Researcher: A phenylalanine sits on the target's sheet, near the edge strand where our 94-residue minibinder is modelled. The target is a Bet v I/Major latex protein domain-containing protein from Solanaceae.

Target: MGLKGKLISQIETKCSGHLLHEHFKSNPHKTSAMAPDKITNFTLHEGQLGKTNSVVSWNYILGGKERHAKQVLHIDDEEKSITFNFKEGYMNELYKSMTLTLTLIAEKNFITWTLVYEKLNENTPEPLDFIEFLIYLIKDLETHHVGK

Starting binder: SRRANLQFVADSLQELARELKEEGFRVVVFVNRDDNLVISIERGPGDDDDDDDDDDIRYIVIIVKLDEDRSREELREIVEQLREYILDIVEELR

A model of the two together, with the target as the first chain:
């Protein structure tokens, strides 16, 4: 594979995708309470939740280790998408660039994570562990909202 | 089971995979150990191997997680949705 790749996860959900989309847009700070084995902290550094150009950071557990990411957000209310542009952190040590987009696919009960990246070199692994982490994060949030 | 549903969908996508292979793509469709459907699509080697468009995405991997307890009719509908989605996504690789 080349250095530039795209991983897309299509996740069928039992709850409304609008709830999951709204969670990441307006309530990301509540994520650690819903998935504490995956997300340990969220911080808003600049701007406002749910607004383009806000600057946020996350502490998350990947591969058994706590990692950090600082991101600048882009919100597209028409496309029902949230884009996380990675500026600092663990992923920036492995990838020259990384952009993560959460998209609501209306009418189909699907949430989509789209991960677009450029590897630092050919030895950098594809971020399959990260896309899998993101899939299970959605399932944890789904479980919280469905209330089994 | 979720794995059985995913295997039905994977099997149903093999003809599309064959069609894309005939167009020159490298395509793999399988169910992984974590019960995800994985569809990997890569632009095959072309006659033009120059470097004039290094910004092109060279491969796309689609990972699908489905719920349990789907009827065959629901799975067929999901297959048709995935076929349409895959065809749209493949345009990024052309």
């Amino acid at each position: 594979m080349g250095l530039k790749g795209k991983l897309i996860s299509q996740i069928e959900t039992k709850c409304s995708g609008h709830l999951l989309h709204e969670h990441f847009k307006s309530n990301p700070h509540k994520t650690s309470a819903m998935a504490p084995d995956k997300i340990t902290n969220f911080t808003l550094h600049e701007g406002q939740l749910g607004k383009t150009n806000s600057v946020v950071s996350w502490n998350y557990i990947l591969g058994g280790k706590e990692r950090h990411a600082k991101q600048v957000l882009h919100i597209d209310d028409e496309e029902k998408s949230i884009t996380f542009n990675f500026k600092e952190g663990y992923m920036n040590e492995l990838y020259k660039s990384m952009t993560l987009t959460l998209t609501l696919i209306a009418e189909k009960n699907f949430i989509t994570w789209t991960l677009v990246y450029e590897k630092l070199n050919e030895n950098t692994p594809e971020p399959l562990d990260f896309i899998e982490f993101l899939i299970y994060l959605i399932k944890d949030l789904e479980t919280h909202h469905v209330g089994k | 089971s979720r794995r059985a549903n995913l295997q039905f969908v994977a099997d149903s996508l093999q003809e599309l995979a064959r069609e894309l292979k005939e167009e020159g793509f490298r395509v793999v469709v399988f169910v992984n150990r974590d019960d995800n459907l994985v569809i990997s699509i890569e632009r095959g080697p072309g006659d033009d191997d120059d470097d004039d468009d290094d910004d092109d995405i060279r491969y796309i991997v689609i990972i699908v997680k489905l719920d349990e307890d789907r009827s065959r009719e629901e799975l067929r509908e999901i297959v048709e949705q995935l076929r349409e989605y895959i065809l749209d996504i493949v345009e990024e690789l052309r």

Modeller: That is Phe110. All structures and outcomes here are predicted, not measured. The binder's third strand pairs with the target's backbone from Lys6 to Glu12, and its second helix lies over the sheet. The binder residues we discuss run from 34 to 92; all others are the target's. Each trial alters the parent, the best design so far.

Researcher: Is binding impaired by leucine in place of Glu42 and proline in place of Glu92?

Modeller: Yes, the prediction is weaker. Position 42 hardly engages the target, but Pro92 gives up a salt bridge to Lys6 and may distort its helix. Asp55 also loses its bridge to Lys4.

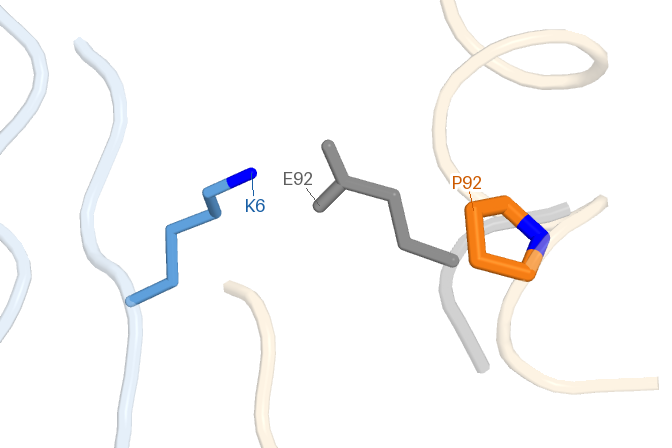
Proline in place of Glu92 near Lys6, with the old side chain gray, the new orange and target residues blue. Each close-up shows one of several predicted models, with close polar atoms joined by dashes; the description keeps to bonds found in a majority of the models.

Researcher: Assess whether asparagine in place of Asp55 and glutamate in place of Ile57 damage binding.

Modeller: They do, severely: no reliable complex is predicted. Asp55 pairs with Lys4 and Ile57 rests against Gly5 and Lys6, so the loop probably loses both ionic and nonpolar support.

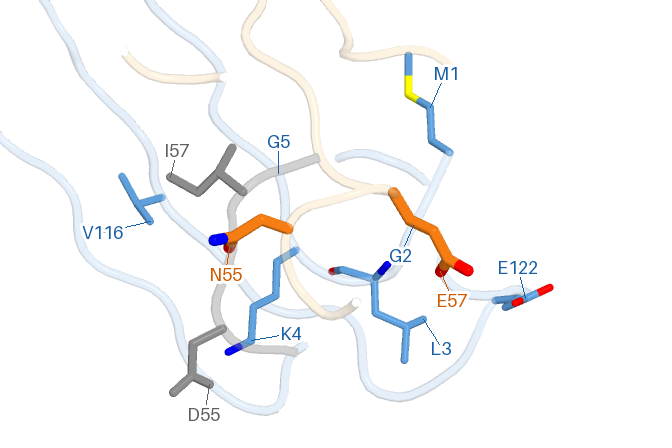
Asparagine in place of Asp55 and glutamate in place of Ile57, overlaid near Lys4 and Gly5.

Researcher: True or false: isoleucine in place of Val61 and leucine in place of Lys65 would favor binding.

Modeller: False; predicted binding falls sharply, with no trustworthy pose. In the parent, Val61 touches Leu7, while Lys65 lies against Ile11, Ile135 and Lys139 and hydrogen-bonds to Tyr136. Leucine's side chain cannot make that bond.

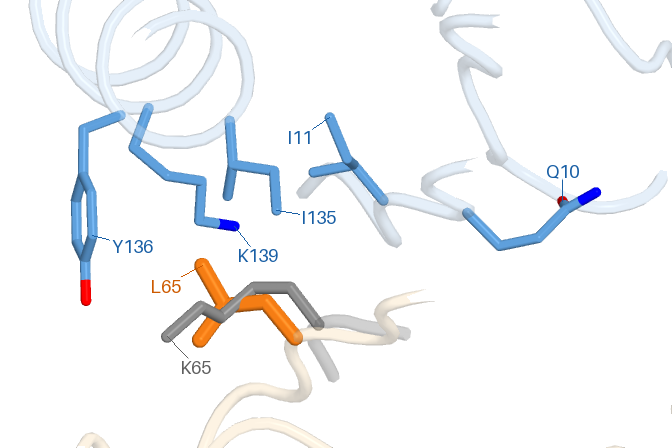
Leucine in place of Lys65, overlaid near Ile11, Ile135 and Tyr136.

Researcher: Is binding impaired by phenylalanine in place of Arg70 and isoleucine in place of Tyr85?

Modeller: Yes, badly; no dependable pose is predicted. Arg70 bridges to Glu12, and Tyr85 covers Ile8 and hydrogen-bonds to Gln10. Neither replacement offers those polar interactions.

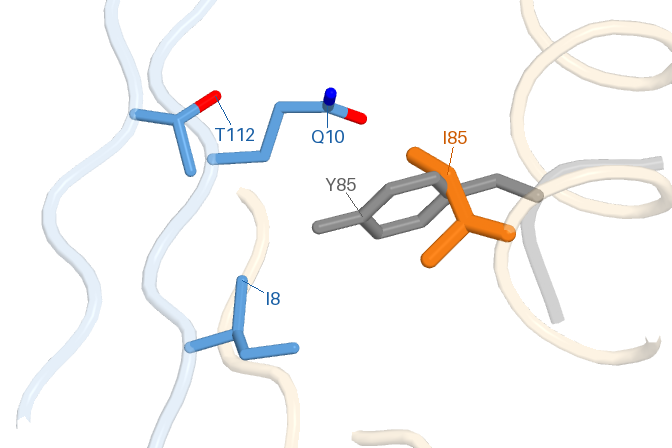
Isoleucine in place of Tyr85, near Ile8 and Gln10.

Researcher: Assess whether glutamate in place of Tyr59 and lysine in place of Arg70 damage binding.

Modeller: They don't; predicted binding improves greatly, making this the parent. Lys70 keeps the Glu12 salt bridge. Glu59 only grazes Lys6, abandoning the tyrosine's hydrogen bonds to Tyr117 and Glu126, so the contacts don't explain the gain.

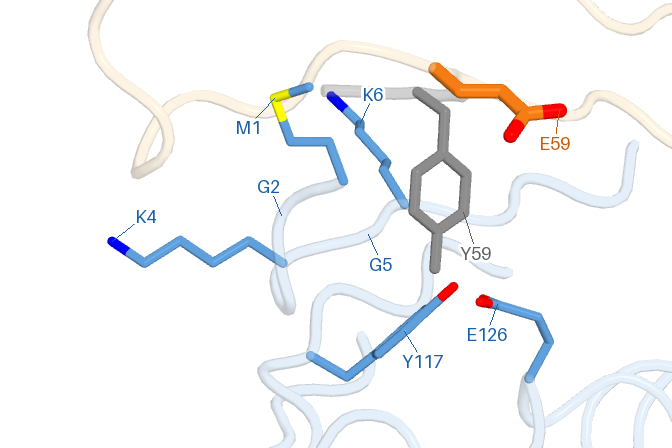
Glutamate in place of Tyr59, near Lys6, Tyr117 and Glu126.

Researcher: True or false: asparagine in place of Arg58 and tyrosine in place of Ile60 would favor binding.

Modeller: False; they are predicted to disfavor it. Position 58 stays peripheral. Tyr60 keeps Lys6 but loses Ile8, and the bridge from Glu92 to Lys6 disappears, perhaps through crowding by the ring.

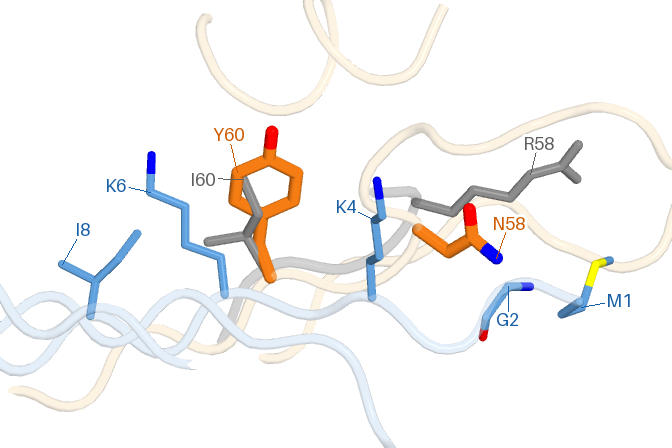
Asparagine in place of Arg58 and tyrosine in place of Ile60, near Lys4, Lys6 and Ile8.

Researcher: Is binding impaired by histidine in place of Asp34, valine in place of Asp54, tyrosine in place of Arg58 and aspartate in place of Glu59?

Modeller: Yes, heavily, with no credible complex predicted. Asp34 sits near the like-charged Glu132, and the others only brush the target, so lost contacts hardly account for it.

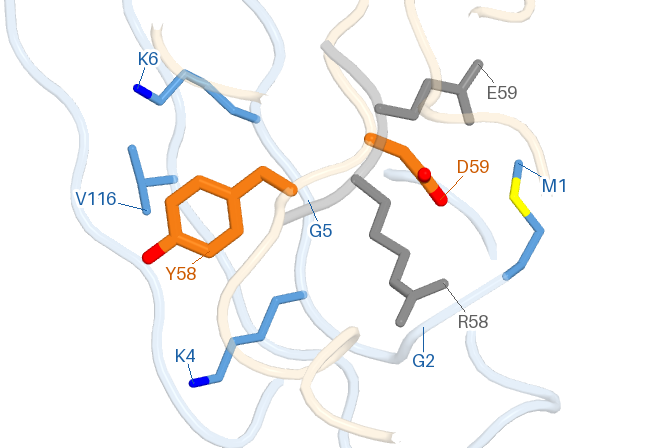
Tyrosine in place of Arg58 and aspartate in place of Glu59, near Met1 and Lys6.

Researcher: Assess whether arginine in place of Glu59 and phenylalanine in place of Lys65 damage binding.

Modeller: They don't; predicted binding is stable, and the parent stays. Arg59 remains marginal. Phe65 keeps the strand pairing and adds contact with Ile11, Tyr136 and Lys139, suggesting that a positive charge is dispensable there.

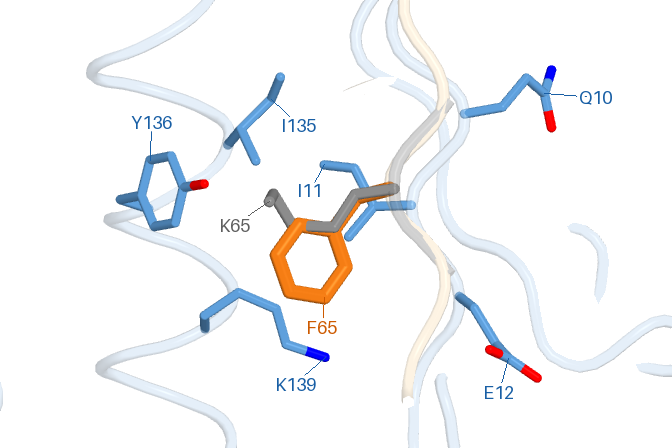
Phenylalanine in place of Lys65, near Ile11, Ile135, Tyr136 and Lys139.

Researcher: True or false: threonine in place of Lys65 and lysine in place of Glu92 would favor binding.

Modeller: False; the prediction is far worse, with no settled pose. Threonine may be too short to reach Ile135, and Lys92 puts a like charge where glutamate paired with Lys6.

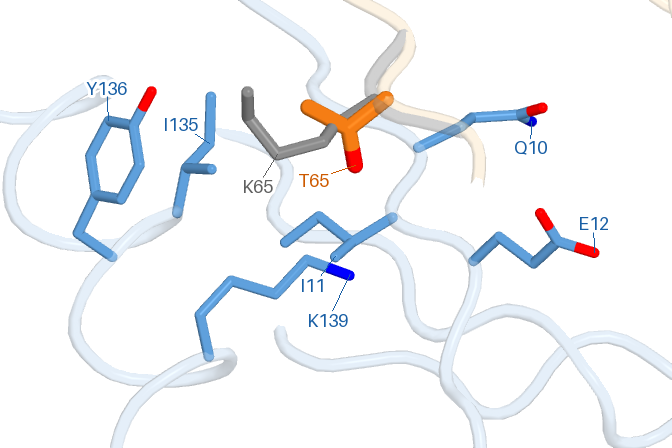
Threonine in place of Lys65, near Ile135 and Tyr136.

Researcher: Is binding impaired by alanine in place of Asp67 and tryptophan in place of Gln81?

Modeller: Not at all; predicted binding is enhanced, and both carry forward. Ala67 sacrifices a salt bridge to Lys139 but keeps its backbone bond to Glu12 and removes a negative charge near Glu12 and Glu142. Gln81 meets only Lys108, whereas tryptophan's broad ring also covers Gln10, Ile105 and Phe110. Either change could be responsible.

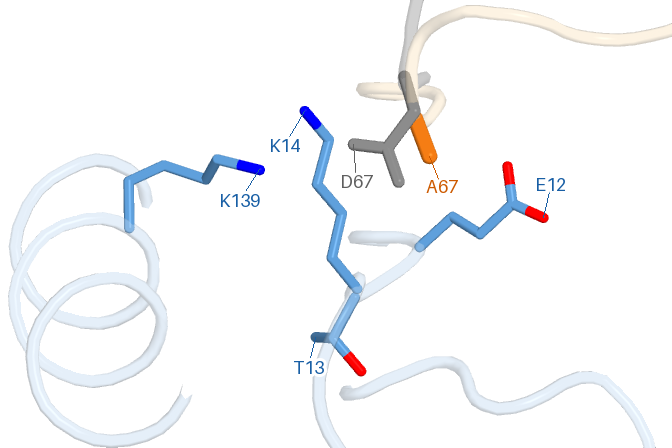
Alanine in place of Asp67, near Glu12, Lys14 and Lys139.

Researcher: Assess whether lysine in place of Asp56, leucine in place of Glu59, alanine in place of Ile60 and leucine in place of Ile78 damage binding.

Modeller: They don't; predicted binding improves, and all four enter the parent. Leu59 bonds to the Lys6 backbone and rests on Glu126, while Leu78 gains nonpolar contact with Phe110. Lys56 contributes little contact and Ala60 loses Ile8, but Asp54 and Arg58 gain backbone bonds with Lys4. Better strand pairing and sheet coverage may both help.

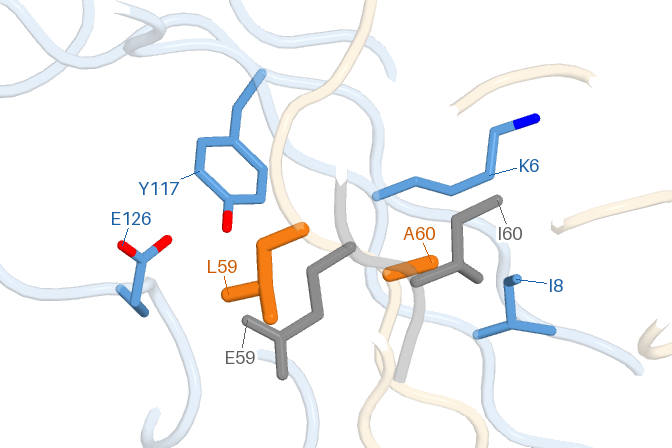
Leucine in place of Glu59 and alanine in place of Ile60, near Lys6, Ile8 and Glu126.

Researcher: True or false: isoleucine in place of Leu59, leucine in place of Val61, valine in place of Ile62 and methionine in place of Glu92 would favor binding.

Modeller: False; the modelled binding weakens. Leu61 preserves the contacts and Val62 gains Ile8, but Ile59 leaves Glu126, and Met92 touches Lys6 without a salt bridge. Those losses plausibly dominate.

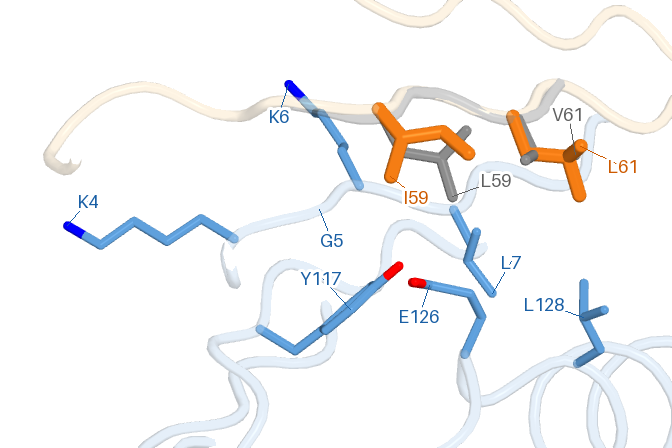
Isoleucine in place of Leu59 and leucine in place of Val61, near Lys6, Leu7 and Glu126.

Researcher: Is binding impaired by phenylalanine in place of Leu59 and histidine in place of Ala60?

Modeller: Yes, predicted binding is far weaker. Phe59 retains leucine's contacts, while His60 presses on Lys6 and the Glu92 bridge vanishes. That echoes Tyr60, suggesting that a ring here interferes with the charge pair.

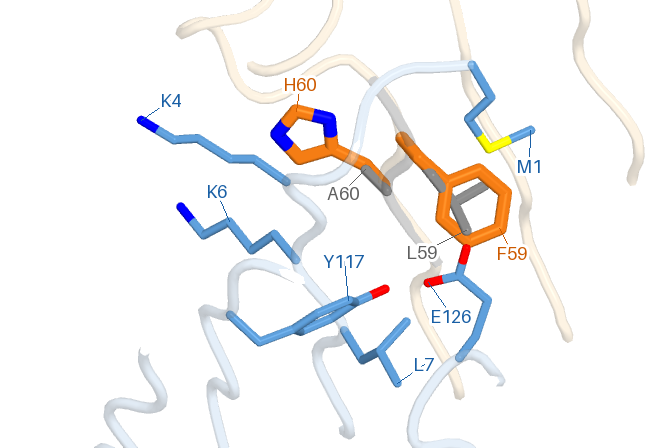
Phenylalanine in place of Leu59 and histidine in place of Ala60, near Lys6 and Glu126.

Researcher: Assess whether glutamate in place of Asp54 and isoleucine in place of Val61 damage binding.

Modeller: They don't; predicted binding holds, and the parent is kept. Both retain their backbone bonds, and Ile61 still meets Leu7. This makes Leu65 the likelier cause of the earlier loss with Ile61, although the parent differs.

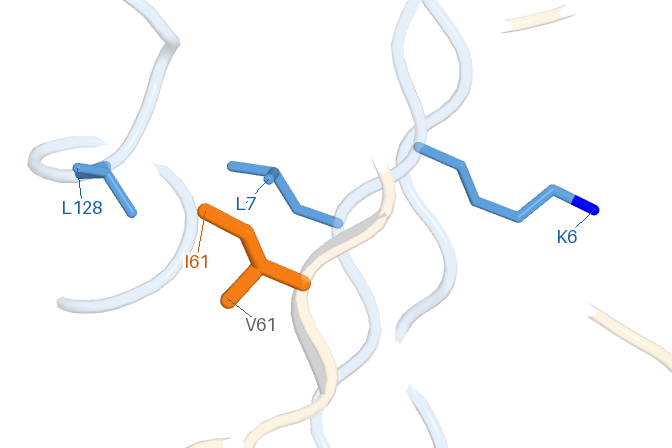
Isoleucine in place of Val61, near Lys6 and Leu7.

Researcher: True or false: glycine in place of Asp35, glutamate in place of Ile57, arginine in place of Val61 and arginine in place of Trp81 would favor binding.

Modeller: False; the prediction deteriorates sharply and yields no convincing pose. Asp35 has no lasting contact, but the other changes put charges against Gly5, Leu7 and Phe110, where nonpolar side chains probably fit better.

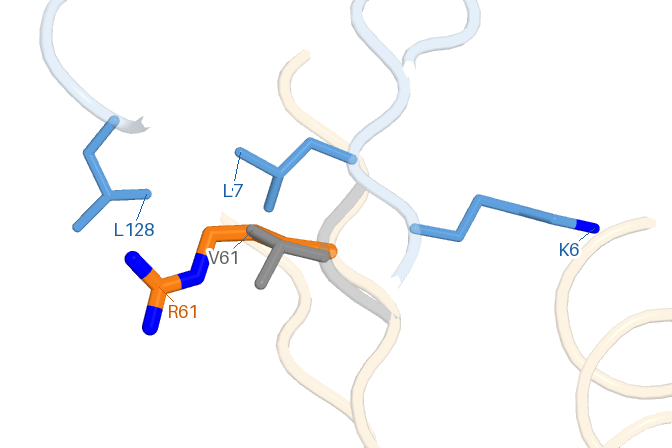
Arginine in place of Val61, near Lys6 and Leu7.

Researcher: Is binding impaired by leucine in place of Arg58, phenylalanine in place of Leu59, threonine in place of Ile62 and arginine in place of Glu92?

Modeller: Yes, strongly, and the modelled binder shifts. Positions 58 and 59 lose their backbone bonds to Lys4 and Lys6, ending up near Ile11 and Gln10. Thr62 just skims Ile8. Arg92 moves to Tyr136, possibly repelled by Lys6.

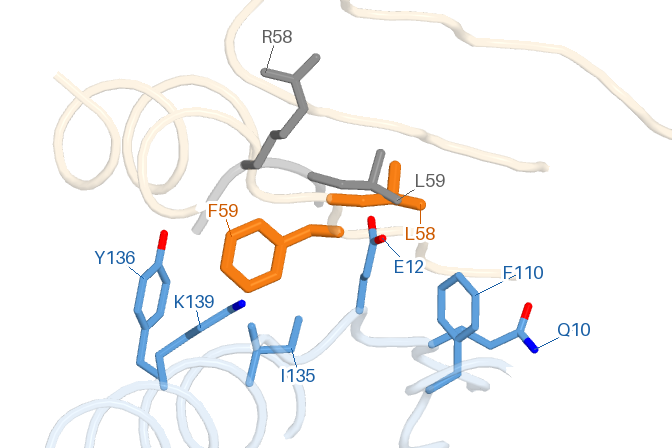
Leucine in place of Arg58 and phenylalanine in place of Leu59, with the old binder overlaid, near Gln10 and Glu12.

Researcher: Assess whether tryptophan in place of Asp54 and histidine in place of Val64 damage binding.

Modeller: They do; predicted binding suffers greatly, leaving the pose uncertain. Asp54 has a backbone bond with Lys4 and Val64 scarcely reaches Gln10. Added bulk may be the trouble, but the contacts don't settle it.

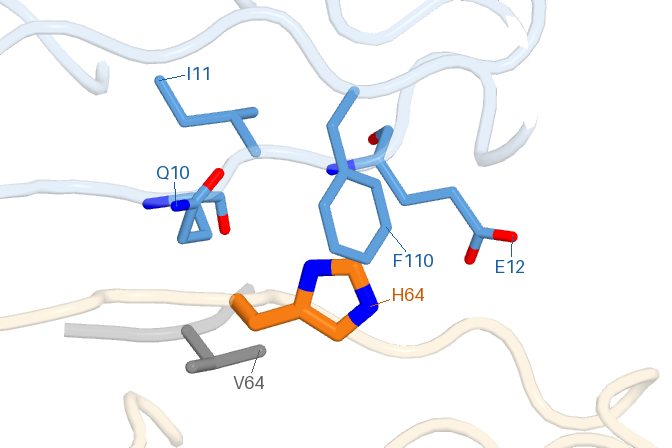
Histidine in place of Val64, overlaid near Gln10 and Phe110.

Researcher: True or false: histidine in place of Ile63 and glutamate in place of Lys70 would favor binding.

Modeller: False; predicted binding drops steeply. His63 loses the backbone bonds to Ile8 and Gln10 and the contact with Ile135. Glu70 turns the attraction to Glu12 into likely repulsion.

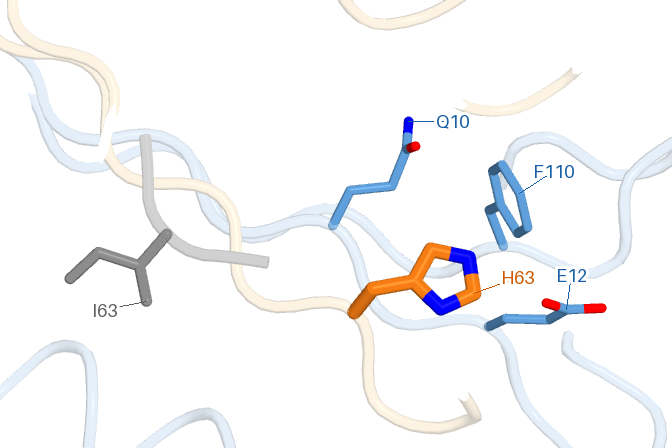
Histidine in place of Ile63, with the old binder overlaid, near Gln10 and Glu12.

Researcher: Which design is best overall?

Modeller: The one with Lys56, Leu59, Ala60, Ala67, Lys70, Leu78 and Trp81. It is predicted to bind far better than the start, with a confidently modelled interface.

Final binder: SRRANLQFVADSLQELARELKEEGFRVVVFVNRDDNLVISIERGPGDDDDDDDDDKIRLAVIIVKLAEDKSREELRELVEWLREYILDIVEELR

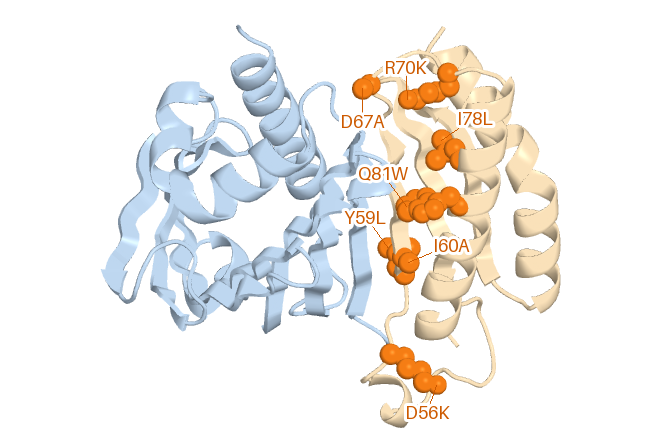
The final complex, with the target pale blue, the binder pale orange and side chains that differ from the start as orange spheres.

Researcher: What does this target want from a binder?

Modeller: The predictions favor a strand paired along the target's edge through binder positions 59, 61, 63 and 65. They favor leucine at 59, valine or isoleucine at 61, isoleucine at 63, and lysine or phenylalanine at 65. Over the sheet, Leu78 and Trp81 cover the target's Phe110, and Tyr85 meets Ile8 and Gln10. Charges should complement the target's: acids at 55 and 92 for Lys4 and Lys6, and a base at 70 for Glu12.

The predictions disfavor rings at 60, charges at 57 or 61, and removing or reversing those salt bridges. Since the changes come in groups, each single-position preference remains an inference.